# A nanobody interface on the protein component of ribonuclease P

A loop glutamate, ringed by binder side chains, marked the site studied here on the protein component of bacterial ribonuclease P. The binder was a nanobody of 118 residues, numbered sequentially rather than by an antibody scheme. All structures and all effects on binding were computed, and none was measured.

Target sequence: MNAVSSQTFPKYLRLQNTLDFKRIFAHGYRENLEFIKIISLENSFEFPRLGIVAGKKNLPKAVLRTKFKRVLREIFRKNKHNLSSKDYIAISTKKIKDIGSSYSGKDFERFIEGIH

Starting nanobody: QVQLQESGGGLVQPGGSLRLSCAASGSTSDIYRMGWYRQVPGKERELVATIRDDGTTYFADSARGRFTISRGNAKNTVYLQMNNLKPEDTAVYYCWSTTRRSPALKTWGQGTQVTVSS

A model of the two together, with the target as the first chain:
């Protein structure tokens, strides 16, 4: 897939439907990482999808929530061919002061690479 | 603990046919999907075909109508029948499998070269 620099994350990789979030929360397999929790469930597509829950409790500033989502989406996009065709929800679970020095997505990267 | 072994690659003329095989061994009872990707050096790998444990299949547009995917009787072997081959089908073909639970990543075979040239 050839990504144009102005379009960082294709729409088909996004989990946006409220019913899909509900289904995954109800039936998904849960894994706790250092800064996030992952809930995953098989989907009916031939590609993985990502939804992100960036709550104000752990990410109080809007710019921080935007940067958090961007980091996770980039990691996901780069690894989409290696991932199983599942729906994934990534949920912030620990307060993050800054994207970069405090959080760079390393726990998510390791999860996707299978290094744990 | 799943191992995948591909076979059936080779050199074929345009318009010809090849049948690729992929045998899964190890802890195979949780395998949910199996399929094929292909990769031309220097290019992004591309999905070719998928088969699920219930027999449901999927084909990329480039393969639809020319390729078929099937399972052996024991469901641990997957076949890709490739007909009417074209030079643009030249690539390394990788078998892959996934399980319903863990791990999150596909298991990949070693790859088998398919070359279509006159």
């Amino acid at each position: 897939m050839n990504a144009v620099s102005s379009q960082t994350f294709p729409k088909y990789l996004r989990l946006q439907n409220t019913l899909d979030f509900k289904r995954i929360f109800a039936h998904g397999y849960r894994e706790n990482l250092e800064f996030i929790k992952i809930i995953s469930l098989e989907n009916s597509f031939e590609f993985p999808r990502l939804g992100i829950v960036a709550g104000k409790k752990n990410l109080p500033k809007a710019v921080l929530r935007t940067k958090f989502k961007r980091v996770l989406r980039e990691i996901f996009r780069k690894n989409k061919h290696n991932l199983s065709s599942k729906d994934y929800i990534a949920i912030s679970t620990k307060k993050i002061k800054d994207i970069g020095s405090s959080y760079s997505g390393k726990d998510f990267e390791r999860f996707i690479e299978g290094i744990h | 603990q799943v191992q995948l072994q591909e076979s059936g690659g080779g050199l074929v003329q345009p318009g010809g046919s090849l049948r690729l095989s992929c045998a899964a061994s190890g802890s195979t009872s949780d395998i949910y999907r199996m399929g094929w990707y292909r990769q031309v050096p220097g290019k992004e790998r591309e999905l070719v075909a998928t088969i699920r444990d219930d027999g449901t299949t999927y084909f990329a547009d480039s393969a639809r109508g020319r390729f078929t995917i099937s399972r052996g009787n024991a469901k641990n072997t997957v076949y890709l029948q490739m007909n009417n081959l074209k030079p643009e089908d030249t690539a390394v073909y990788y078998c892959w499998s996934t399980t319903r639970r863990s791990p999150a990543l596909k298991t990949w075979g070693q790859g088998t070269q398919v070359t279509v040239s006159s």

That glutamate, E46, lay in an acidic stretch of the target beginning at E42, which faced the nanobody's CDR1 and CDR2. CDR3 ran along the target's H81 to K86 and reached the helix bearing F111 and I112. Each variant was made from, and compared with, the best design so far, called the reference.

## The acidic stretch and the helical patch

The first variant combined R33K and R100K. In CDR1, R33 formed salt bridges with the target's E42 and E46 and hydrogen bonds to its N43 and F45 backbone, while R100 in CDR3 bonded to target K86 through its own backbone. The pair compromised predicted affinity, and no reliable complex emerged. Lysine retains the charge but not arginine's spread of hydrogen-bond donors, although neither substitution could be blamed alone.

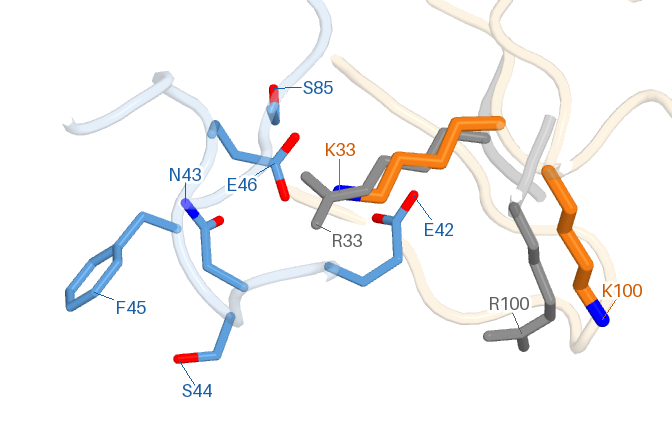
R33K and R100K with target E42 to E46 and S85, with old side chains in gray, new ones in orange and target residues in blue. Dashes in these pictures mark polar contacts in a single prediction; some don't hold up in repeat predictions, and the text doesn't count them.

L105S replaced a CDR3 leucine that rested against the target's N82, L83, I112 and E113. The predicted outlook for binding was strongly negative. The model could not place the variant with confidence, suggesting that this arrangement of the interface relied on the leucine's nonpolar bulk.

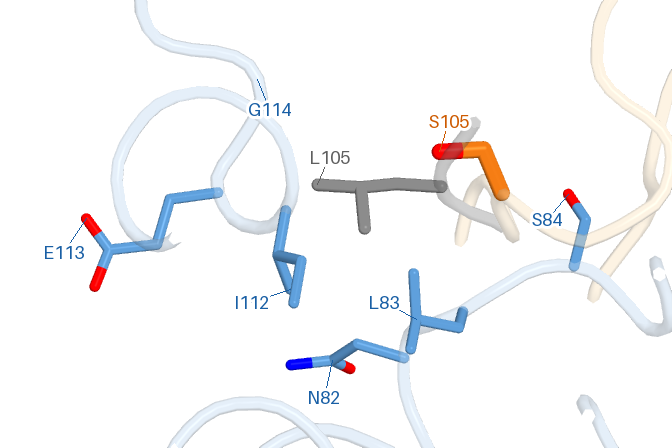
L105S, laid onto the reference pose, with target N82 to S84 and I112 to G114.

Y32R and Y58N exchanged two tyrosines, one in CDR1 lying against target E42 and one in CDR2 against target E46. In silico, the combination looked like a downgrade. Its position on the target was uncertain, and the loss of either ring's packing surface might have been responsible.

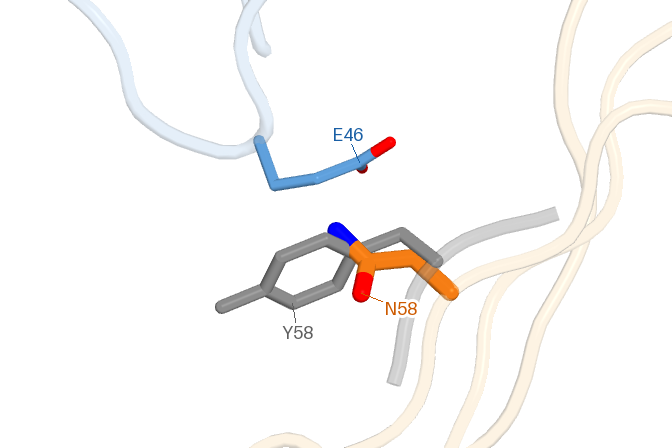
Y58N with target E46.

R52T shortened a CDR2 arginine that paired with target E46 and bonded to the backbone of target S44. The variant was predicted to perform far worse than the reference. No dependable pose was found, probably because threonine has neither the reach nor the charge for those interactions.

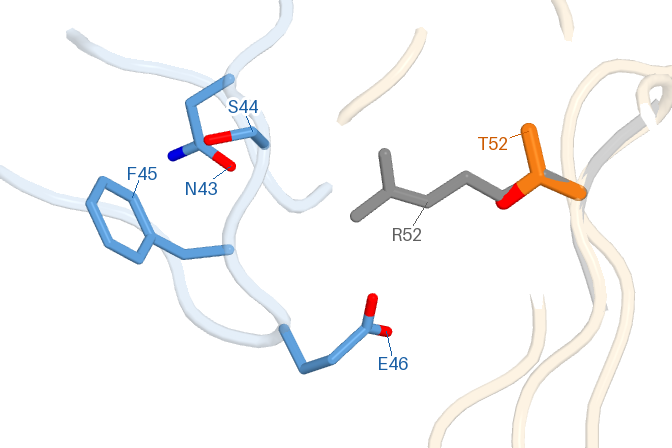
R52T, superposed on the reference pose, with target N43 to E46.

L105M put methionine in place of the leucine contacting target N82, L83, I112 and E113. It was modelled as neither a stronger nor a weaker binder, and was not adopted. Methionine still lay against L83 and I112, so a flexible nonpolar chain of similar size appeared to suffice.

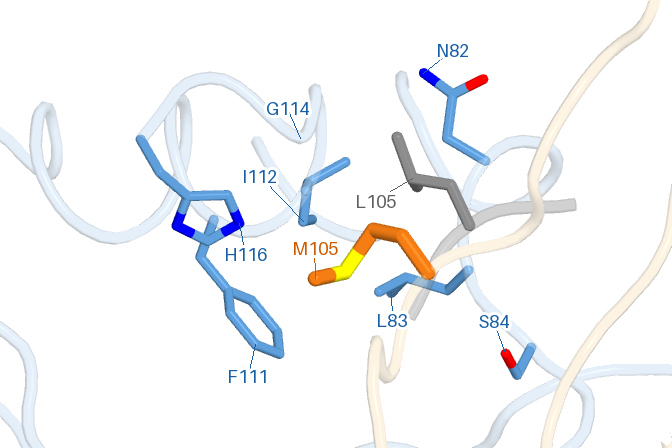
L105M with target N82 to S84, F111, I112, G114 and H116.

## CDR2 and the body of CDR3

R52P and R100G removed the arginine bound to target S44 and E46 and the one whose backbone met target K86. Introducing them sharply decreased predicted affinity and left no credible pose. Given the result with R52T, losing R52 could have been enough, though the extra flexibility of glycine may have contributed.

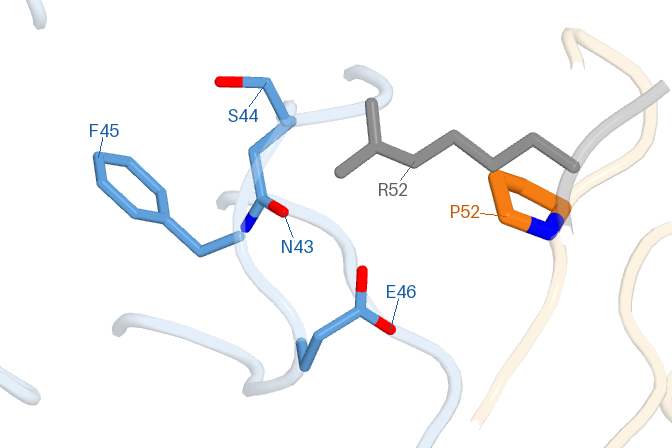
R52P with target N43 to E46.

Y58L and L105Y replaced the ring beside target E46 and the leucine beside target L83 and I112. Together they severely compromised computed affinity. With no well-defined complex, reduced packing at binder position 58 could not be distinguished from crowding at 105.

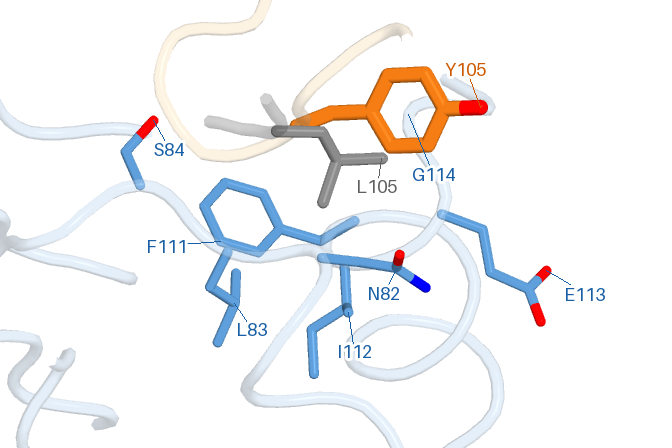
L105Y with target N82 to S84 and F111 to G114.

L105V trimmed that same leucine, which spanned the target's N82, L83, I112 and E113. The predicted outlook was very poor, and the binding mode was unresolved. Nonpolar character alone seemed insufficient in this background, where the longer leucine and methionine could reach surface that valine perhaps could not.

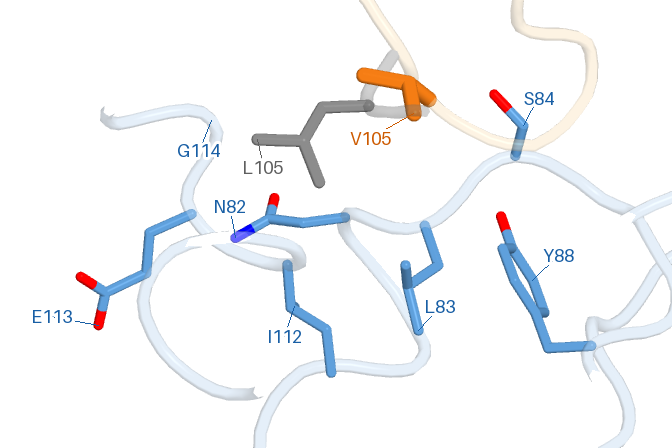
L105V, overlaid on the reference pose, with target N82 to S84, Y88 and I112 to G114.

T50F and R100W introduced aromatic rings. T50 in CDR2 had touched and hydrogen-bonded to target E46, and the R100 backbone had bonded to target K86. The computed result was a major downgrade, without a trustworthy pose. Phenylalanine could not offer the glutamate a hydroxyl, but the bulk of either ring may also have interfered.

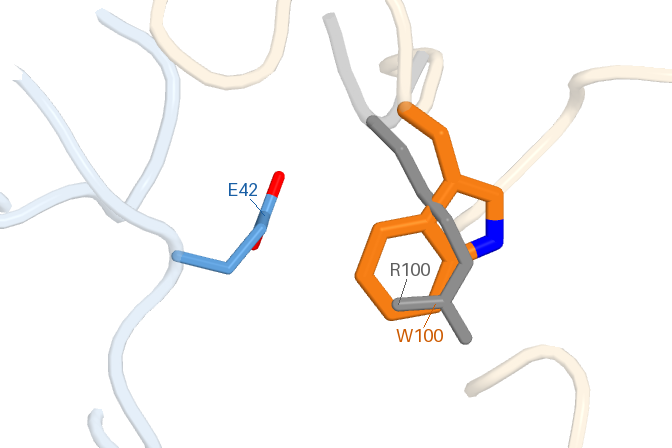
R100W, placed on the reference pose, with target E42.

## CDR1, CDR3 and the surroundings of E46

R33H was paired with P103G. R33 bridged the target's E42 and E46 and bonded to the backbone between them, whereas P103 in CDR3 only grazed target S84 and K86. This variant was predicted to outperform the reference and replaced it.

H33 made only marginal contact with target E46 and S85, but the G103 backbone now bonded to target K86, as the R101 backbone ceased to. Binder R52 moved from the target's S44 backbone to that of N43 and F45, the former partners of R33. Glycine may have let CDR3 settle while R52 took over part of the role of R33, but the two effects were not separated.

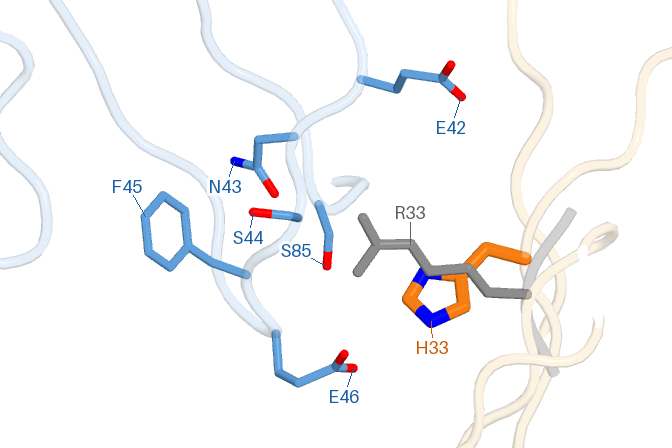
R33H with target E42 to E46 and S85.

L105S was then made in this background, where the leucine touched target N82, I112 and E113 but no longer L83. The variant was modelled as the stronger binder and became the reference. Serine lay against N82 and hydrogen-bonded to it and to the I112 backbone. The same substitution had been very damaging earlier, so the changes at binder positions 33 and 103 had presumably repositioned CDR3 enough for a hydroxyl to find partners.

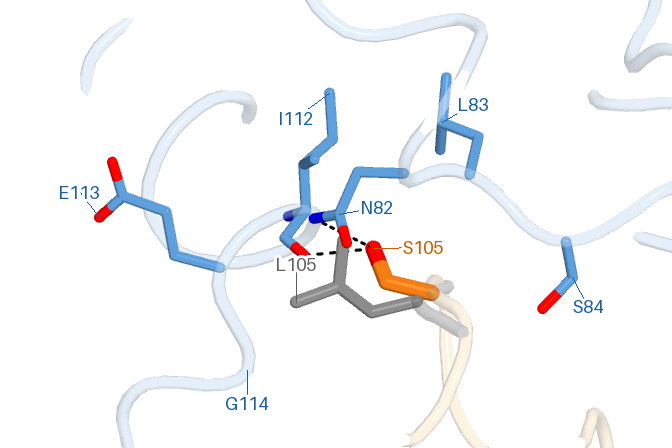
L105S with target N82 to S84 and I112 to G114.

T50S removed a methyl group from the threonine that touched and bonded to target E46. Introducing it increased predicted affinity, and it was carried forward. Serine kept the hydrogen bond, and the binder's framework residue L47 now met E46, possibly because the smaller side chain allowed a closer approach.

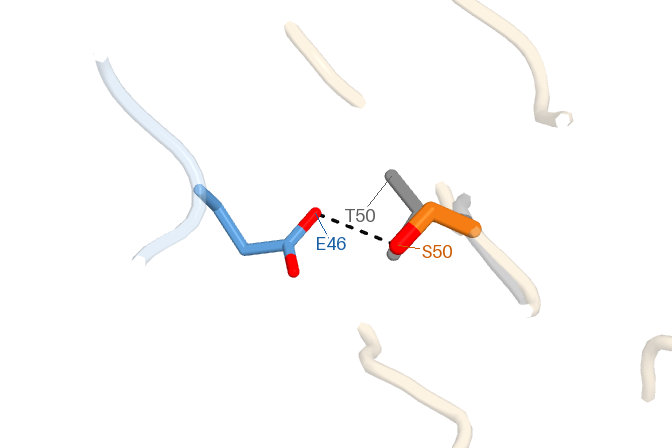
T50S with target E46.

G103A added a methyl group to the glycine whose backbone bonded to target K86. It weakened computed binding and was discarded. The bond disappeared, and alanine merely brushed target K86 and Y88. Like the original proline, alanine may have disfavored the backbone shape needed for that bond.

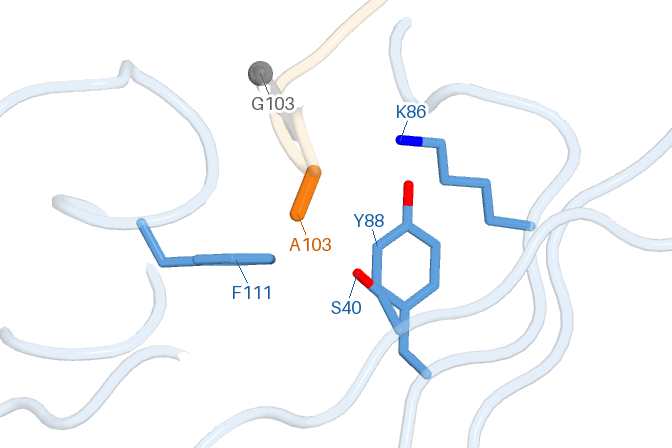
G103A with target S40, K86, Y88 and F111.

## The hydroxyl contacts of CDR2 and CDR3

S105Y enlarged the serine bonded to target N82 and the I112 backbone. The predicted outlook was negative, and the reference stood. Tyrosine lay against target N79, N82 and I112 and bonded to N79, and the binder's S102 backbone gained a bond to target K86. However, the serine's bonds were lost, as was one between framework Y37 and target H81, suggesting that the ring displaced its surroundings.

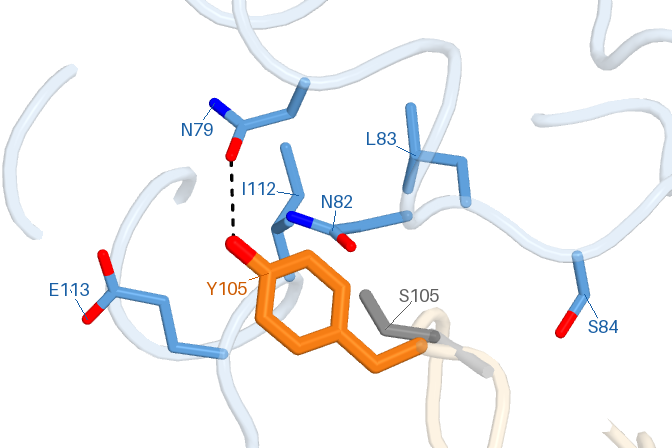
S105Y with target N79, N82 to S84, I112 and E113.

T98S altered a CDR3 threonine that rested on target S84. In silico it looked like an upgrade, and it entered the reference. S98 formed a hydrogen bond to S84, perhaps because its hydroxyl could turn more freely without the neighboring methyl.

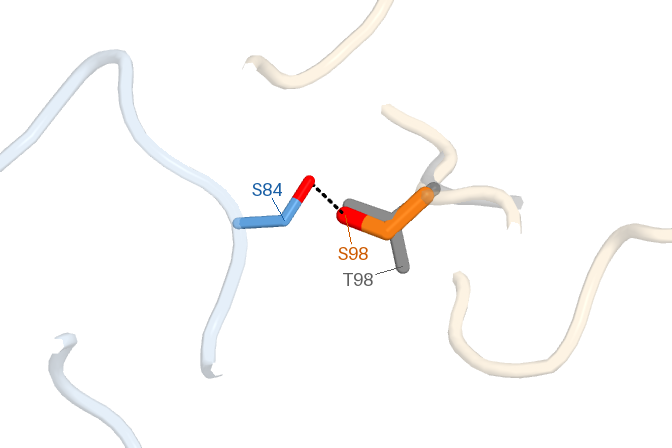
T98S with target S84.

R52V was combined with S105T. R52 paired with target E46, touched S44 and bonded to the N43 and F45 backbone, while S105 at this stage bonded only to the backbone of target I112. The variant was predicted to fare far worse than the reference and could not be docked reliably. Loss of the arginine was the likelier cause, judging from R52T, but threonine at 105 was not tested alone.

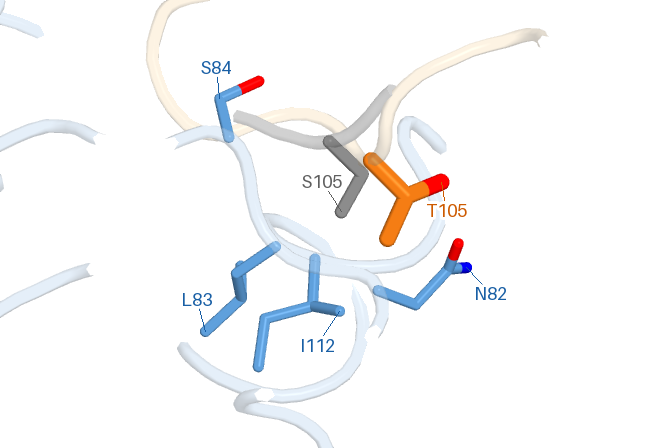
S105T with target N82 to S84 and I112.

S50G removed the hydroxyl bonded to target E46. The variant was modelled as a much weaker binder and was rejected. Glycine made no persistent contact, and binder R52 lost its salt bridge to E46. The hydroxyl therefore seemed to hold the glutamate where the arginine could engage it.

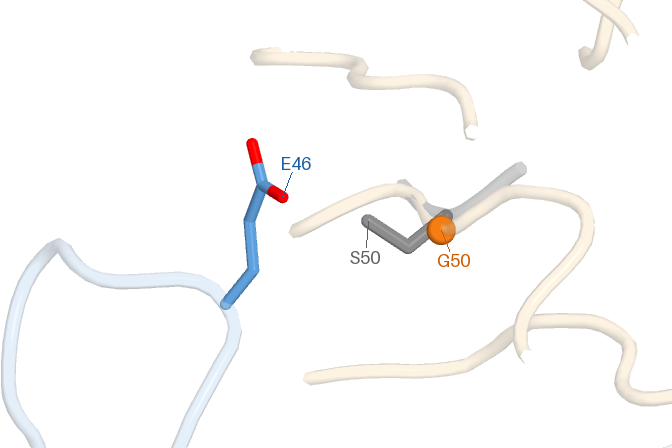
S50G with target E46.

## The interface as a whole

The best design carried R33H, T50S, T98S, P103G and L105S. Its interface was modelled with confidence, and its predicted binding was far better than that of the starting nanobody.

Final nanobody: QVQLQESGGGLVQPGGSLRLSCAASGSTSDIYHMGWYRQVPGKERELVASIRDDGTTYFADSARGRFTISRGNAKNTVYLQMNNLKPEDTAVYYCWSSTRRSGASKTWGQGTQVTVSS

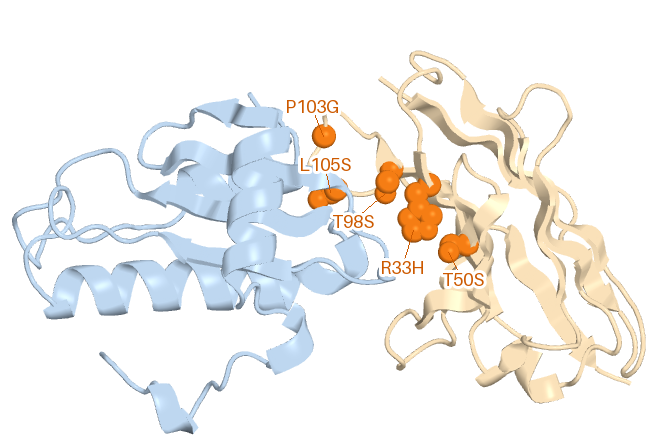
The final complex, with the target in pale blue, the binder in pale orange and the side chains that differ from the start as orange spheres.

At the target's acidic loop, the predictions favored an arginine at binder position 52, pairing with E46 and bonding to the N43 and F45 backbone, supported by a small hydroxyl at 50. Binder L47 and Y58 packed against the same glutamate, while Y32 and R100 met target E42, though none of these was changed alone. The arginine at 33 was dispensable when histidine came with G103.

Along the target's H81 to K86, the predictions favored a CDR3 able to bond through its backbone, with glycine at 103 and serine at 98. Binder A104 and K106 added backbone bonds to target S84 and N82, and framework Y37 and W108 engaged H81 and N82. Position 105 depended on context, preferring leucine or methionine in the starting design but serine, bonded to the target's I112 backbone, once H33 and G103 were present. The models argued against replacing R52, removing the hydroxyl at 50, adding a side chain at 103 or placing a bulky ring at 105.